Antibody Fv design against a metal-sulfur cluster biosynthetic enzyme

The surface that the antibody Fv covered on this metal-sulfur cluster biosynthetic enzyme comprised two proline-containing loops, a helix bearing both polar and nonpolar side chains, and the C-terminal tail. The heavy chain (HC) lay along the helix, the light chain (LC) lay mainly over the loops, and both reached the tail. All structures and outcomes here were computed, and none was measured experimentally.

Target sequence: MITKEDVLKAIEDVKHPAIDLSLVELGIVKTVEVENNKVKIIFAFPFPNIPIADMLINSIKQPIIGLGAEYEDSIVMMTEEEKQRFLMLEQSAWKGM

Starting Fv: VH: EVKLVESEGGLVQPGSSMKFSCTASGFIFELYAMAWVRQVPGKGLEWVANIRYDESKKDYLDSLKSRFIISRDNAKNILYLQMSSLKSEDTATYYCARLNIFIGMNYWGQGTTLTVSS VL: DIVMTQSQKFMSTSVGDRVSVTCKASQNVYFMLAWYQQKPGQSPKALIYSANIRYSGVPDRFTGSGSGTDFTLTINNVQSEDLAYFCQQNFSKPLTFGGGTKLEIK

Folding the sequences together gives this model.
């Protein structure tokens, strides 16, 4: 039986290539839900139309499928509060800062 | 509407100091990184410095870091560039810009010109 | 430092033409490439971010493409103004610009 802890451990080190923080820490991975062997991920992005989003999503999906989980996801926009937190975090770890 | 307005430029002698300000409106200034970019007349754009929303990180073009200081006053929504020991090579139009990793420099001021001449 | 090269400093063209402005990064910057337009005597204007996404209000005659190290800005229906185009990487500091490409309208 796959646990939420198993899933979080599988994805905890997945990062954006230019940011030295995980997608979980940044809030791009917003929620992780595990029920039986089904894993549902909600992704949140601060802006629409991010071309690298497919790469980021796949970098989360592949480790989860590797656990033998049934996988689904969805994408939402960050709330204003989530976006504010994201801006503070990315500015601490972005290679361009 | 997002607006960035640089202070007036000037003509100074080599070895002088100068401070530019950039007044921001139309967005929550204290959440955003900011940058200075300069352009020598007839030439391309050169990144000068950027600053984290809370000043905890400041980065400079290596050749300028001993002479230029970027700072900000979040209570007044003002970005600063303090320039010392000015050289003729520092003659340029200076722009402030809002900076974000995903969006880049989406808003620029109108620019302010520094002339360093004997 | 990541060097951004725009090998074409000047390009001759005519109103209504289609032109392609190229930009090459010295190392992989993924999609983290922006394009700016500059009119004489004005500040740069943001055109494209993330290699291929237009900023709000930018006409769809401007198209960005490429990733990694090779990027192109395609301009359809060139207008009757002296304009310069600059690329910039925002992958890592320093956030370097290309040298610029100026369109010469004939």
């Amino acid at each position: 039986m796959i646990t939420k802890e198993d899933v979080l451990k599988a994805i905890e080190d997945v990062k954006h290539p230019a940011i030295d923080l995980s997608l979980v820490e940044l809030g791009i991975v917003k929620t992780v839900e595990v029920e039986n062997n089904k894993v549902k991920i909600i992704f949140a992005f601060p802006f629409p139309n991010i071309p690298i989003a497919d790469m980021l999503i796949n970098s989360i999906k592949q480790p989860i499928i590797g656990l033998g989980a049934e996988y689904e996801d969805s994408i939402v926009m960050m709330t204003e509060e989530e976006k504010q937190r994201f801006l503070m975090l990315e500015q601490s770890a972005w290679k361009g800062m | 509407e997002v607006k960035l307005v640089e202070s007036e430029g000037g003509l100074v002698q080599p070895g002088s100091s100068m401070k530019f300000s950039c007044t921001a409106s139309g967005f929550i200034f204290e959440l955003y990184a900011m940058a200075w970019v300069r352009q020598v007349p007839g030439k391309g754009l050169e990144w000068v410095a950027n600053i984290r929303y809370d000043e905890s990180k400041k980065d400079y073009l290596d050749s300028l870091k001993s002479r230029f200081i970027i700072s900000r006053d979040n209570a007044k929504n003002i970005l600063y560039l303090q320039m010392s020991s000015l050289k003729s090579e520092d003659t340029a139009t200076y722009y402030c810009a809002r900076l974000n990793i995903f969006i880049g420099m989406n808003y620029w001021g109108q620019g302010t010109t520094l002339t360093v001449s004997s | 430092d990541i060097v951004m090269t725009q090998s074409q400093k000047f390009m001759s063209t005519s109103v209504g033409d289609r032109v392609s402005v190229t930009c090459k990064a010295s190392q992989n910057v993924y999609f983290m490439l922006a394009w700016y337009q500059q009119k004489p005597g004005q500040s740069p204007k943001a055109l494209i971010y993330s290699a291929n996404i237009r900023y709000s209000g930018v006409p769809d005659r401007f198209t960005g493409s490429g990733s990694g190290t090779d990027f192109t800005l395609t301009i359809n229906n060139v207008q009757s103004e002296d304009l310069a185009y600059f690329c910039q990487q925002n992958f890592s500091k320093p956030l370097t610009f290309g040298g610029g490409t100026k369109l010469e309208i004939k």

Numbering is sequential along each chain. Binder residues carry HC or LC, and unprefixed residues belong to the target. Each round was compared with its parent, the best design up to that point.

Round 1 changed LC Phe31 to Tyr and LC Met32 to Leu, and the variant ranked about level with the parent. The tyrosine rested against Pro51 and Ile52, where phenylalanine had only grazed Pro51, but leucine loosened the methionine's contact with His16 and Ala18. Gain and loss may have cancelled, and neither replacement was kept.

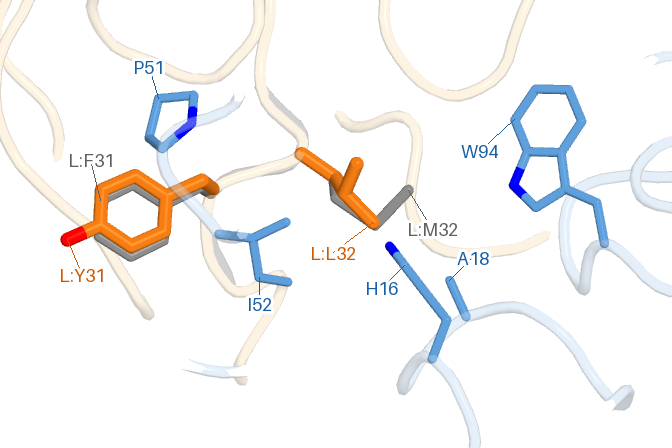
LC Met32 to Leu and LC Phe31 to Tyr, with old side chains gray, new ones orange, and target His16, Ala18, Pro51, Ile52 and Trp94 blue. Here and below, any dashes link polar atoms that lie close in one sampled model; the description keeps to bonds found in a majority of the models.

Round 2, HC Ile101 to Met with LC Ile53 to Ser, left predicted binding essentially unchanged. Methionine still touched Ile19 and Trp94 but exchanged Glu90 for His16. Serine stayed against Pro51 and traded packing on Asn49 for a hydrogen bond to its backbone. The starting design remained the parent.

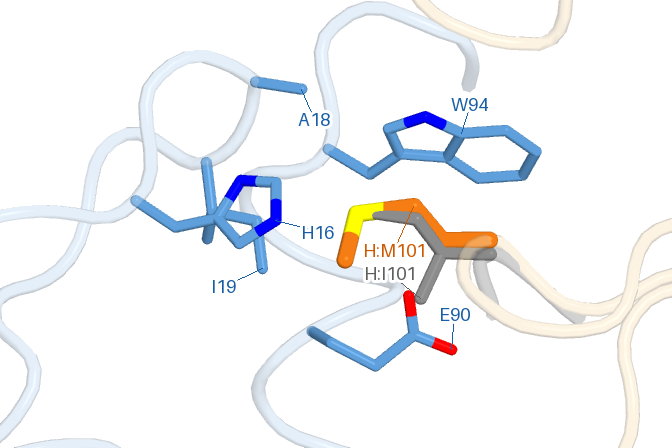
HC Ile101 to Met beside target His16, Ile19, Glu90 and Trp94.

In round 3, LC Val29 to Ile and LC Asn52 to Met gave a design predicted to bind better. LC position 29 had no stable target contact with either side chain. The methionine settled onto Pro51, which asparagine had scarcely reached, and LC Phe31 gained contact with Ile52. Covering the nonpolar proline ring plausibly helped, although the replacements were not tested separately. Both were carried forward.

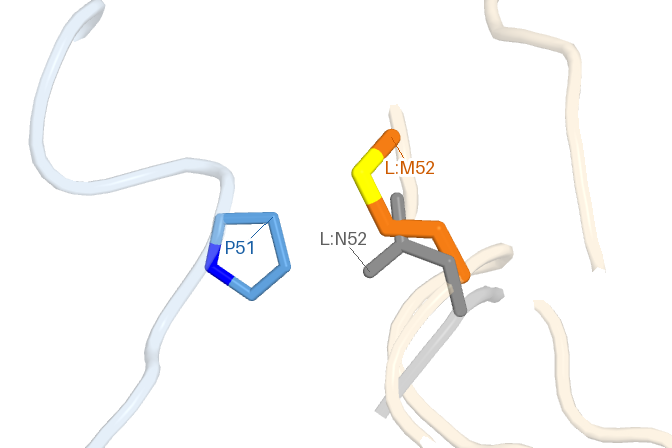
LC Asn52 to Met beside target Pro51.

Round 4 changed LC Tyr30 to Lys and LC Lys93 to Arg, and ranked far lower. In the parent, the tyrosine lay against Pro17 and Met55, while LC Lys93 formed a backbone-to-backbone hydrogen bond with Lys95 and touched Gly96 and Met97. The variant could not be placed reliably on the target, so no new contacts were available to explain the drop. It was discarded.

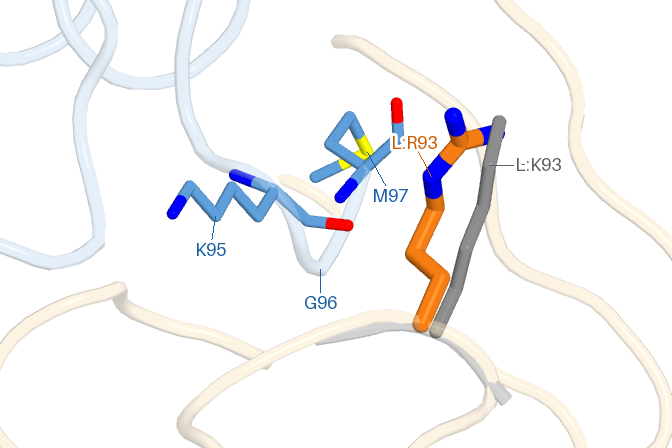
LC Lys93 to Arg, overlaid on the parent's pose, near target Lys95, Gly96 and Met97.

With HC Tyr53 to Ser and LC Phe31 to Leu, round 5 was predicted to bind much worse. Serine kept the backbone hydrogen bond to Gln91 and added another bond to it, but lost the ring's packing against Met88 and Gln91. Leucine preserved the contacts with Pro51 and Ile52, making the missing tyrosine ring the likelier cause. The parent was retained.

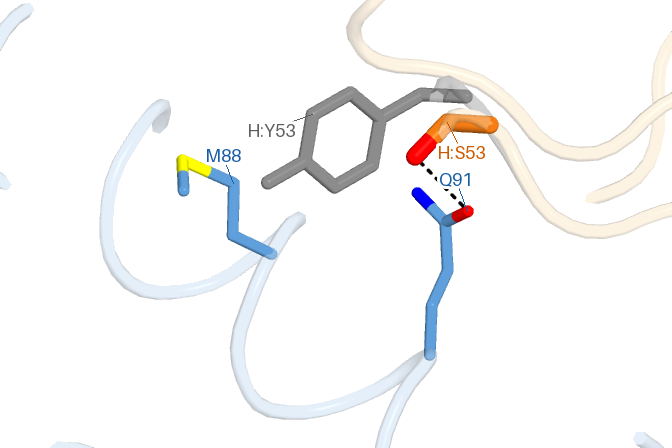
HC Tyr53 to Ser beside target Met88 and Gln91.

Round 6 introduced HC Phe102 to Leu and LC Phe31 to Trp, and ranked higher. Leucine kept Phe47 and Phe86 while giving up His16, Pro46 and Ile50. The broader tryptophan ring extended beyond Pro51 and Ile52 to Met55, and HC Asn100 gained a hydrogen bond to Glu90. Fuller coverage of that nonpolar patch may have contributed, but the gain belonged to the pair, and both entered the parent.

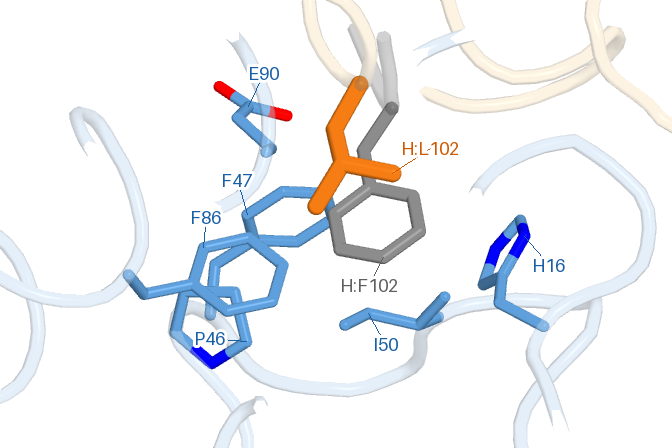
HC Phe102 to Leu among target His16, Pro46, Phe47, Ile50 and Phe86.

Round 7 combined HC Arg52 to Asn, HC Asn100 to Phe and LC Phe91 to Lys, and predicted binding was far worse. The short asparagine lost arginine's hydrogen bond to the Gln91 backbone and its reach to Ser92 and Met97. The new phenylalanine touched Phe47, Leu87 and Glu90 but could not hydrogen-bond to the carboxylate. Lysine gave up the aromatic packing on Pro17, Ala18 and Lys95. Any of these losses could have mattered, and the set was dropped.

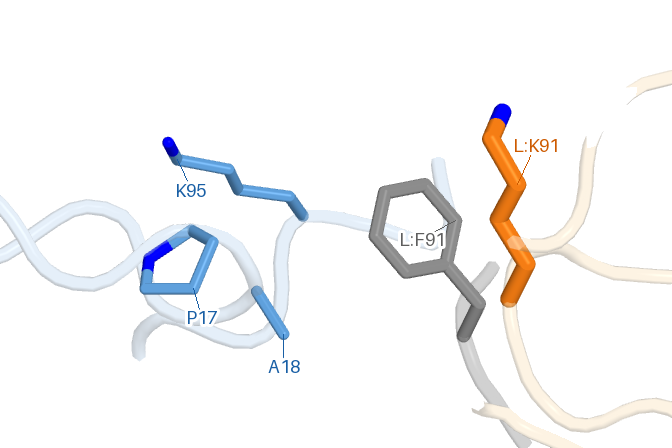
LC Phe91 to Lys near target Pro17, Ala18 and Lys95.

In round 8, HC Arg52 to Leu and HC Ile101 to Leu ranked lower. HC Leu52 still touched Gln91 but lost the hydrogen bond to its backbone, along with Ser92 and Met97. HC Leu101 simply retained Ile19, Glu90 and Trp94. Other HC contacts with Gly96 and Met97 also disappeared, suggesting a looser hold on the tail with too little in return. Neither replacement was adopted.

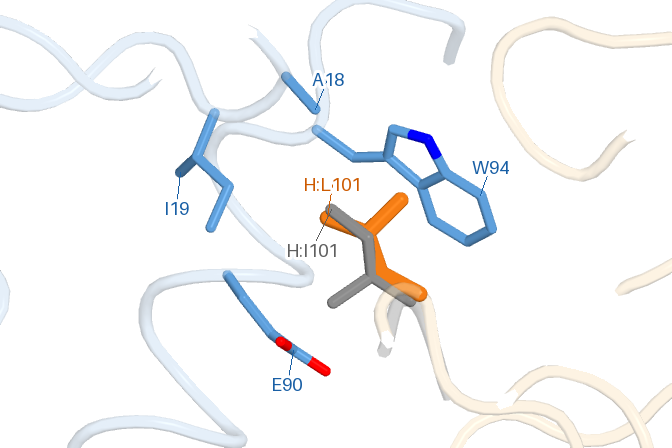
HC Ile101 to Leu beside target Ala18, Ile19, Glu90 and Trp94.

Round 9 made LC Tyr49 to Thr, LC Ser50 to Val and LC Ser92 to Asn, and was predicted to bind worse. Threonine touched Pro51 where the framework tyrosine had touched Phe47, and valine met Ile52 and Met55 instead of Pro51. Asparagine only brushed Lys95, against which serine had packed. Several HC contacts shifted too, perhaps reflecting a less favorable seating of the whole Fv. The parent stood.

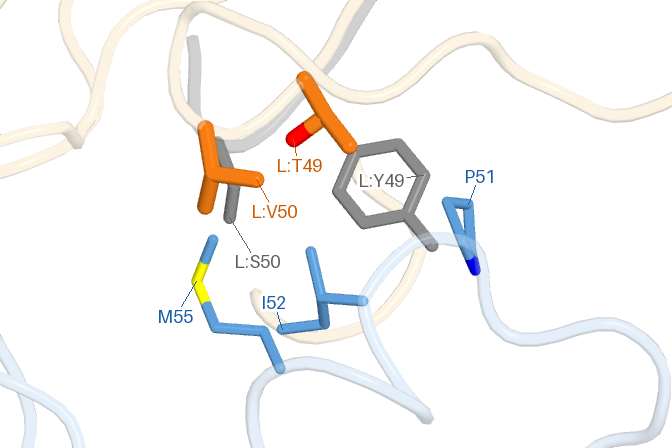
LC Ser50 to Val and LC Tyr49 to Thr near target Pro51, Ile52 and Met55, with the parent overlaid on the variant's pose.

HC Tyr32 to Ile and LC Lys93 to Glu, in round 10, ranked far lower. The tyrosine had covered Leu87, and the lysine had bonded with Lys95 backbone to backbone and touched Gly96. The variant removed a ring and reversed a charge, but without a dependable model of its complex the cause remained open. It was set aside.

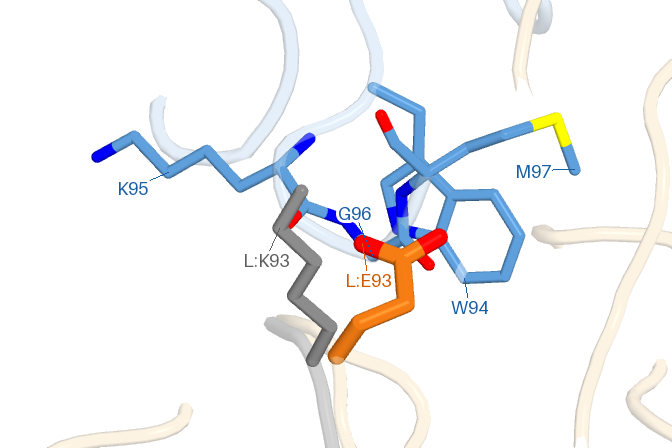
LC Lys93 to Glu, overlaid on the parent's pose, near target Trp94 through Met97.

Round 11 paired HC Ala33 to Gln with LC Tyr30 to Phe, and was predicted to bind far worse. Alanine had sat against Gln91 and Met97, its backbone hydrogen-bonded to Gln91, and tyrosine had covered Pro17 and Met55. Glutamine may have been too large for that space, though the variant's placement was too uncertain to check this. The parent was unchanged.

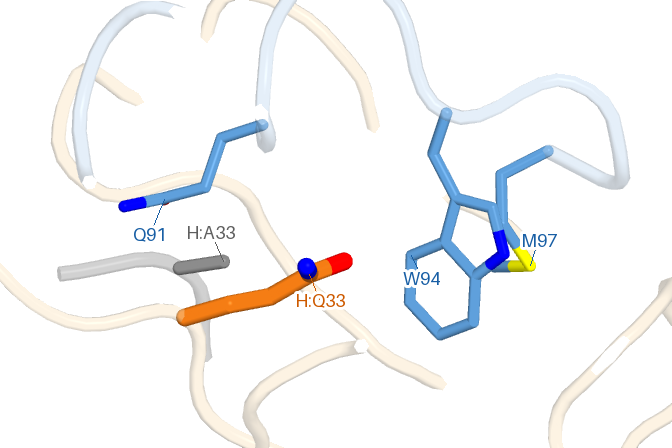
HC Ala33 to Gln near target Gln91, Trp94 and Met97.

In round 12, LC Ser50 to Ala and LC Phe91 to Tyr ranked lower. Alanine lost serine's contact with Pro51. Tyrosine kept Ala18 and Lys95 and added a hydrogen bond to the latter, but left Pro17. LC Trp31 also came off Pro51, so reduced coverage of the prolines may have outweighed the new bond. Both replacements were dropped.

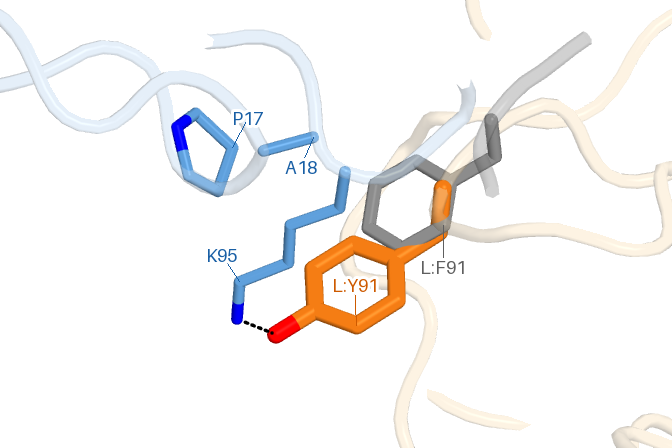
LC Phe91 to Tyr beside target Pro17, Ala18 and Lys95.

Round 13 brought together HC Arg52 to Leu, HC Ile101 to Phe and LC Tyr30 to Lys, and was predicted to bind better. Of arginine's contacts, leucine again kept only the packing on Gln91, while lysine left Met55 and hardly reached Pro17. Phenylalanine retained Glu90 and Trp94, added Gln91, and hydrogen-bonded through its backbone to Glu90. It released Ile19, which HC Leu102 picked up. The leucine and lysine had each appeared in a lower-ranked variant, so their partner replacements evidently mattered. The new ring was a plausible source of the gain but was never tested alone. All three were carried forward.

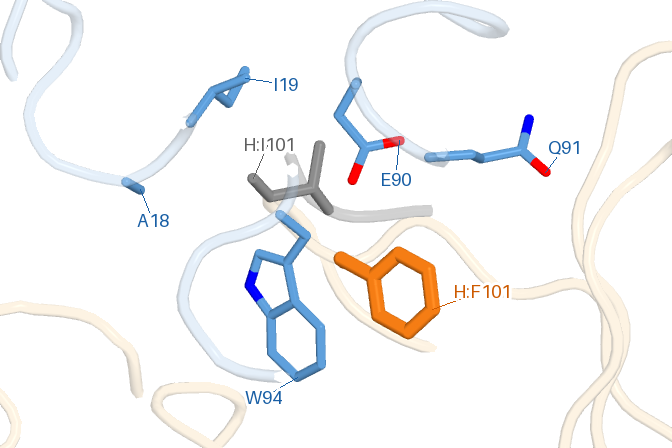
HC Ile101 to Phe among target Ile19, Glu90, Gln91 and Trp94.

Round 14 changed HC Leu31 to Val and LC Ile53 to Ala, and ranked higher. Valine kept the Gln84 contact and the backbone hydrogen bond to Gln91 while adding Met88, and alanine still touched Pro51. Elsewhere, HC Ile28 reached Gln84 and HC Asn100 regained its bond to Glu90. The smaller side chains may have let the Fv settle more snugly on the helix. This variant became the parent.

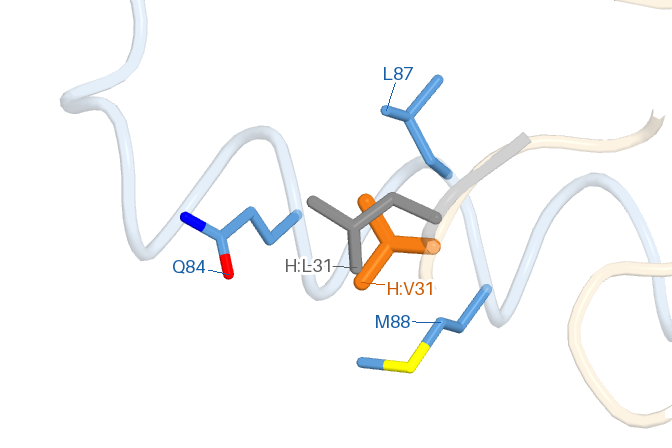
HC Leu31 to Val beside target Gln84, Leu87 and Met88.

In round 15, HC Tyr53 to Leu, HC Ile103 to Glu and LC Tyr49 to Ala were together predicted to bind worse. Leucine preserved the contacts with Met88 and Gln91. Glutamate still touched Phe47, but put a charge against a nonpolar ring, and alanine lost tyrosine's hydrogen bond to the Pro48 backbone. Either could have been costly, as could the separation of HC Ala33 from Gln91. None of the three was kept.

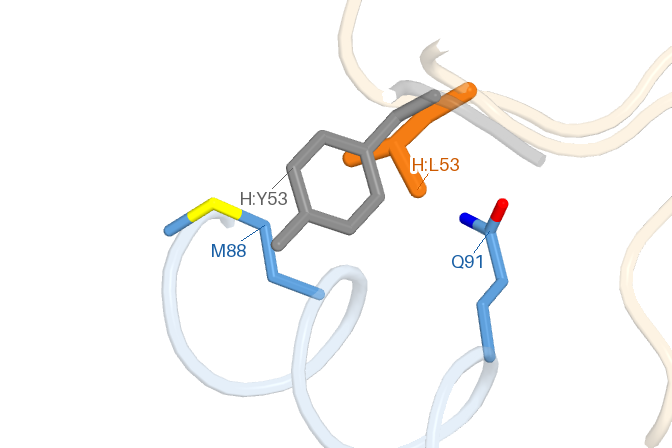
HC Tyr53 to Leu beside target Met88 and Gln91.

The best design overall came from round 14. It ranked far higher than the start and had a confidently predicted interface. Its new residues were HC Val31, HC Leu52, HC Phe101, HC Leu102, LC Ile29, LC Lys30, LC Trp31, LC Met52 and LC Ala53.

Final Fv: VH: EVKLVESEGGLVQPGSSMKFSCTASGFIFEVYAMAWVRQVPGKGLEWVANILYDESKKDYLDSLKSRFIISRDNAKNILYLQMSSLKSEDTATYYCARLNFLIGMNYWGQGTTLTVSS VL: DIVMTQSQKFMSTSVGDRVSVTCKASQNIKWMLAWYQQKPGQSPKALIYSAMARYSGVPDRFTGSGSGTDFTLTINNVQSEDLAYFCQQNFSKPLTFGGGTKLEIK

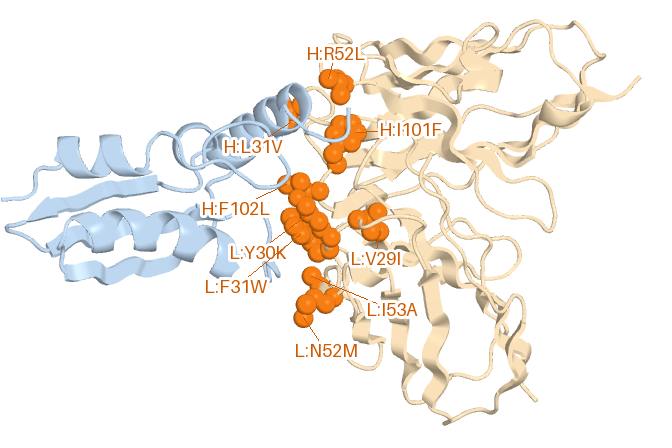
The final complex, with the target pale blue, the binder pale orange, and side chains that differ from the start as orange spheres.

The predictions favored nonpolar packing around hydrogen bonds to the target's Glu90 and Gln91. Along the helix, this meant compact HC Val31 and HC Ala33, aromatic HC Tyr32 and HC Tyr53, and polar HC Asn100 facing Glu90. HC Phe101, HC Leu102 and HC Ile103 supplied hydrophobic cover for Trp94, Ile19, Phe86 and Phe47. The patch around Pro51, Ile52 and Met55 suited large nonpolar LC Trp31 and LC Met52 beside small LC Ser50 and LC Ala53, while LC Tyr49 bonded to the Pro48 backbone and LC Lys93 held the tail.

Because all replacements came in groups, the cautions were inferences. The predictions disfavored variants that enlarged HC Ala33, removed the ring from HC Tyr32, HC Tyr53 or LC Tyr49, put a charge against Phe47, or replaced HC Asn100, LC Ser50, LC Phe91 or LC Lys93. They gave no reason to sacrifice established packing merely to add a side-chain hydrogen bond.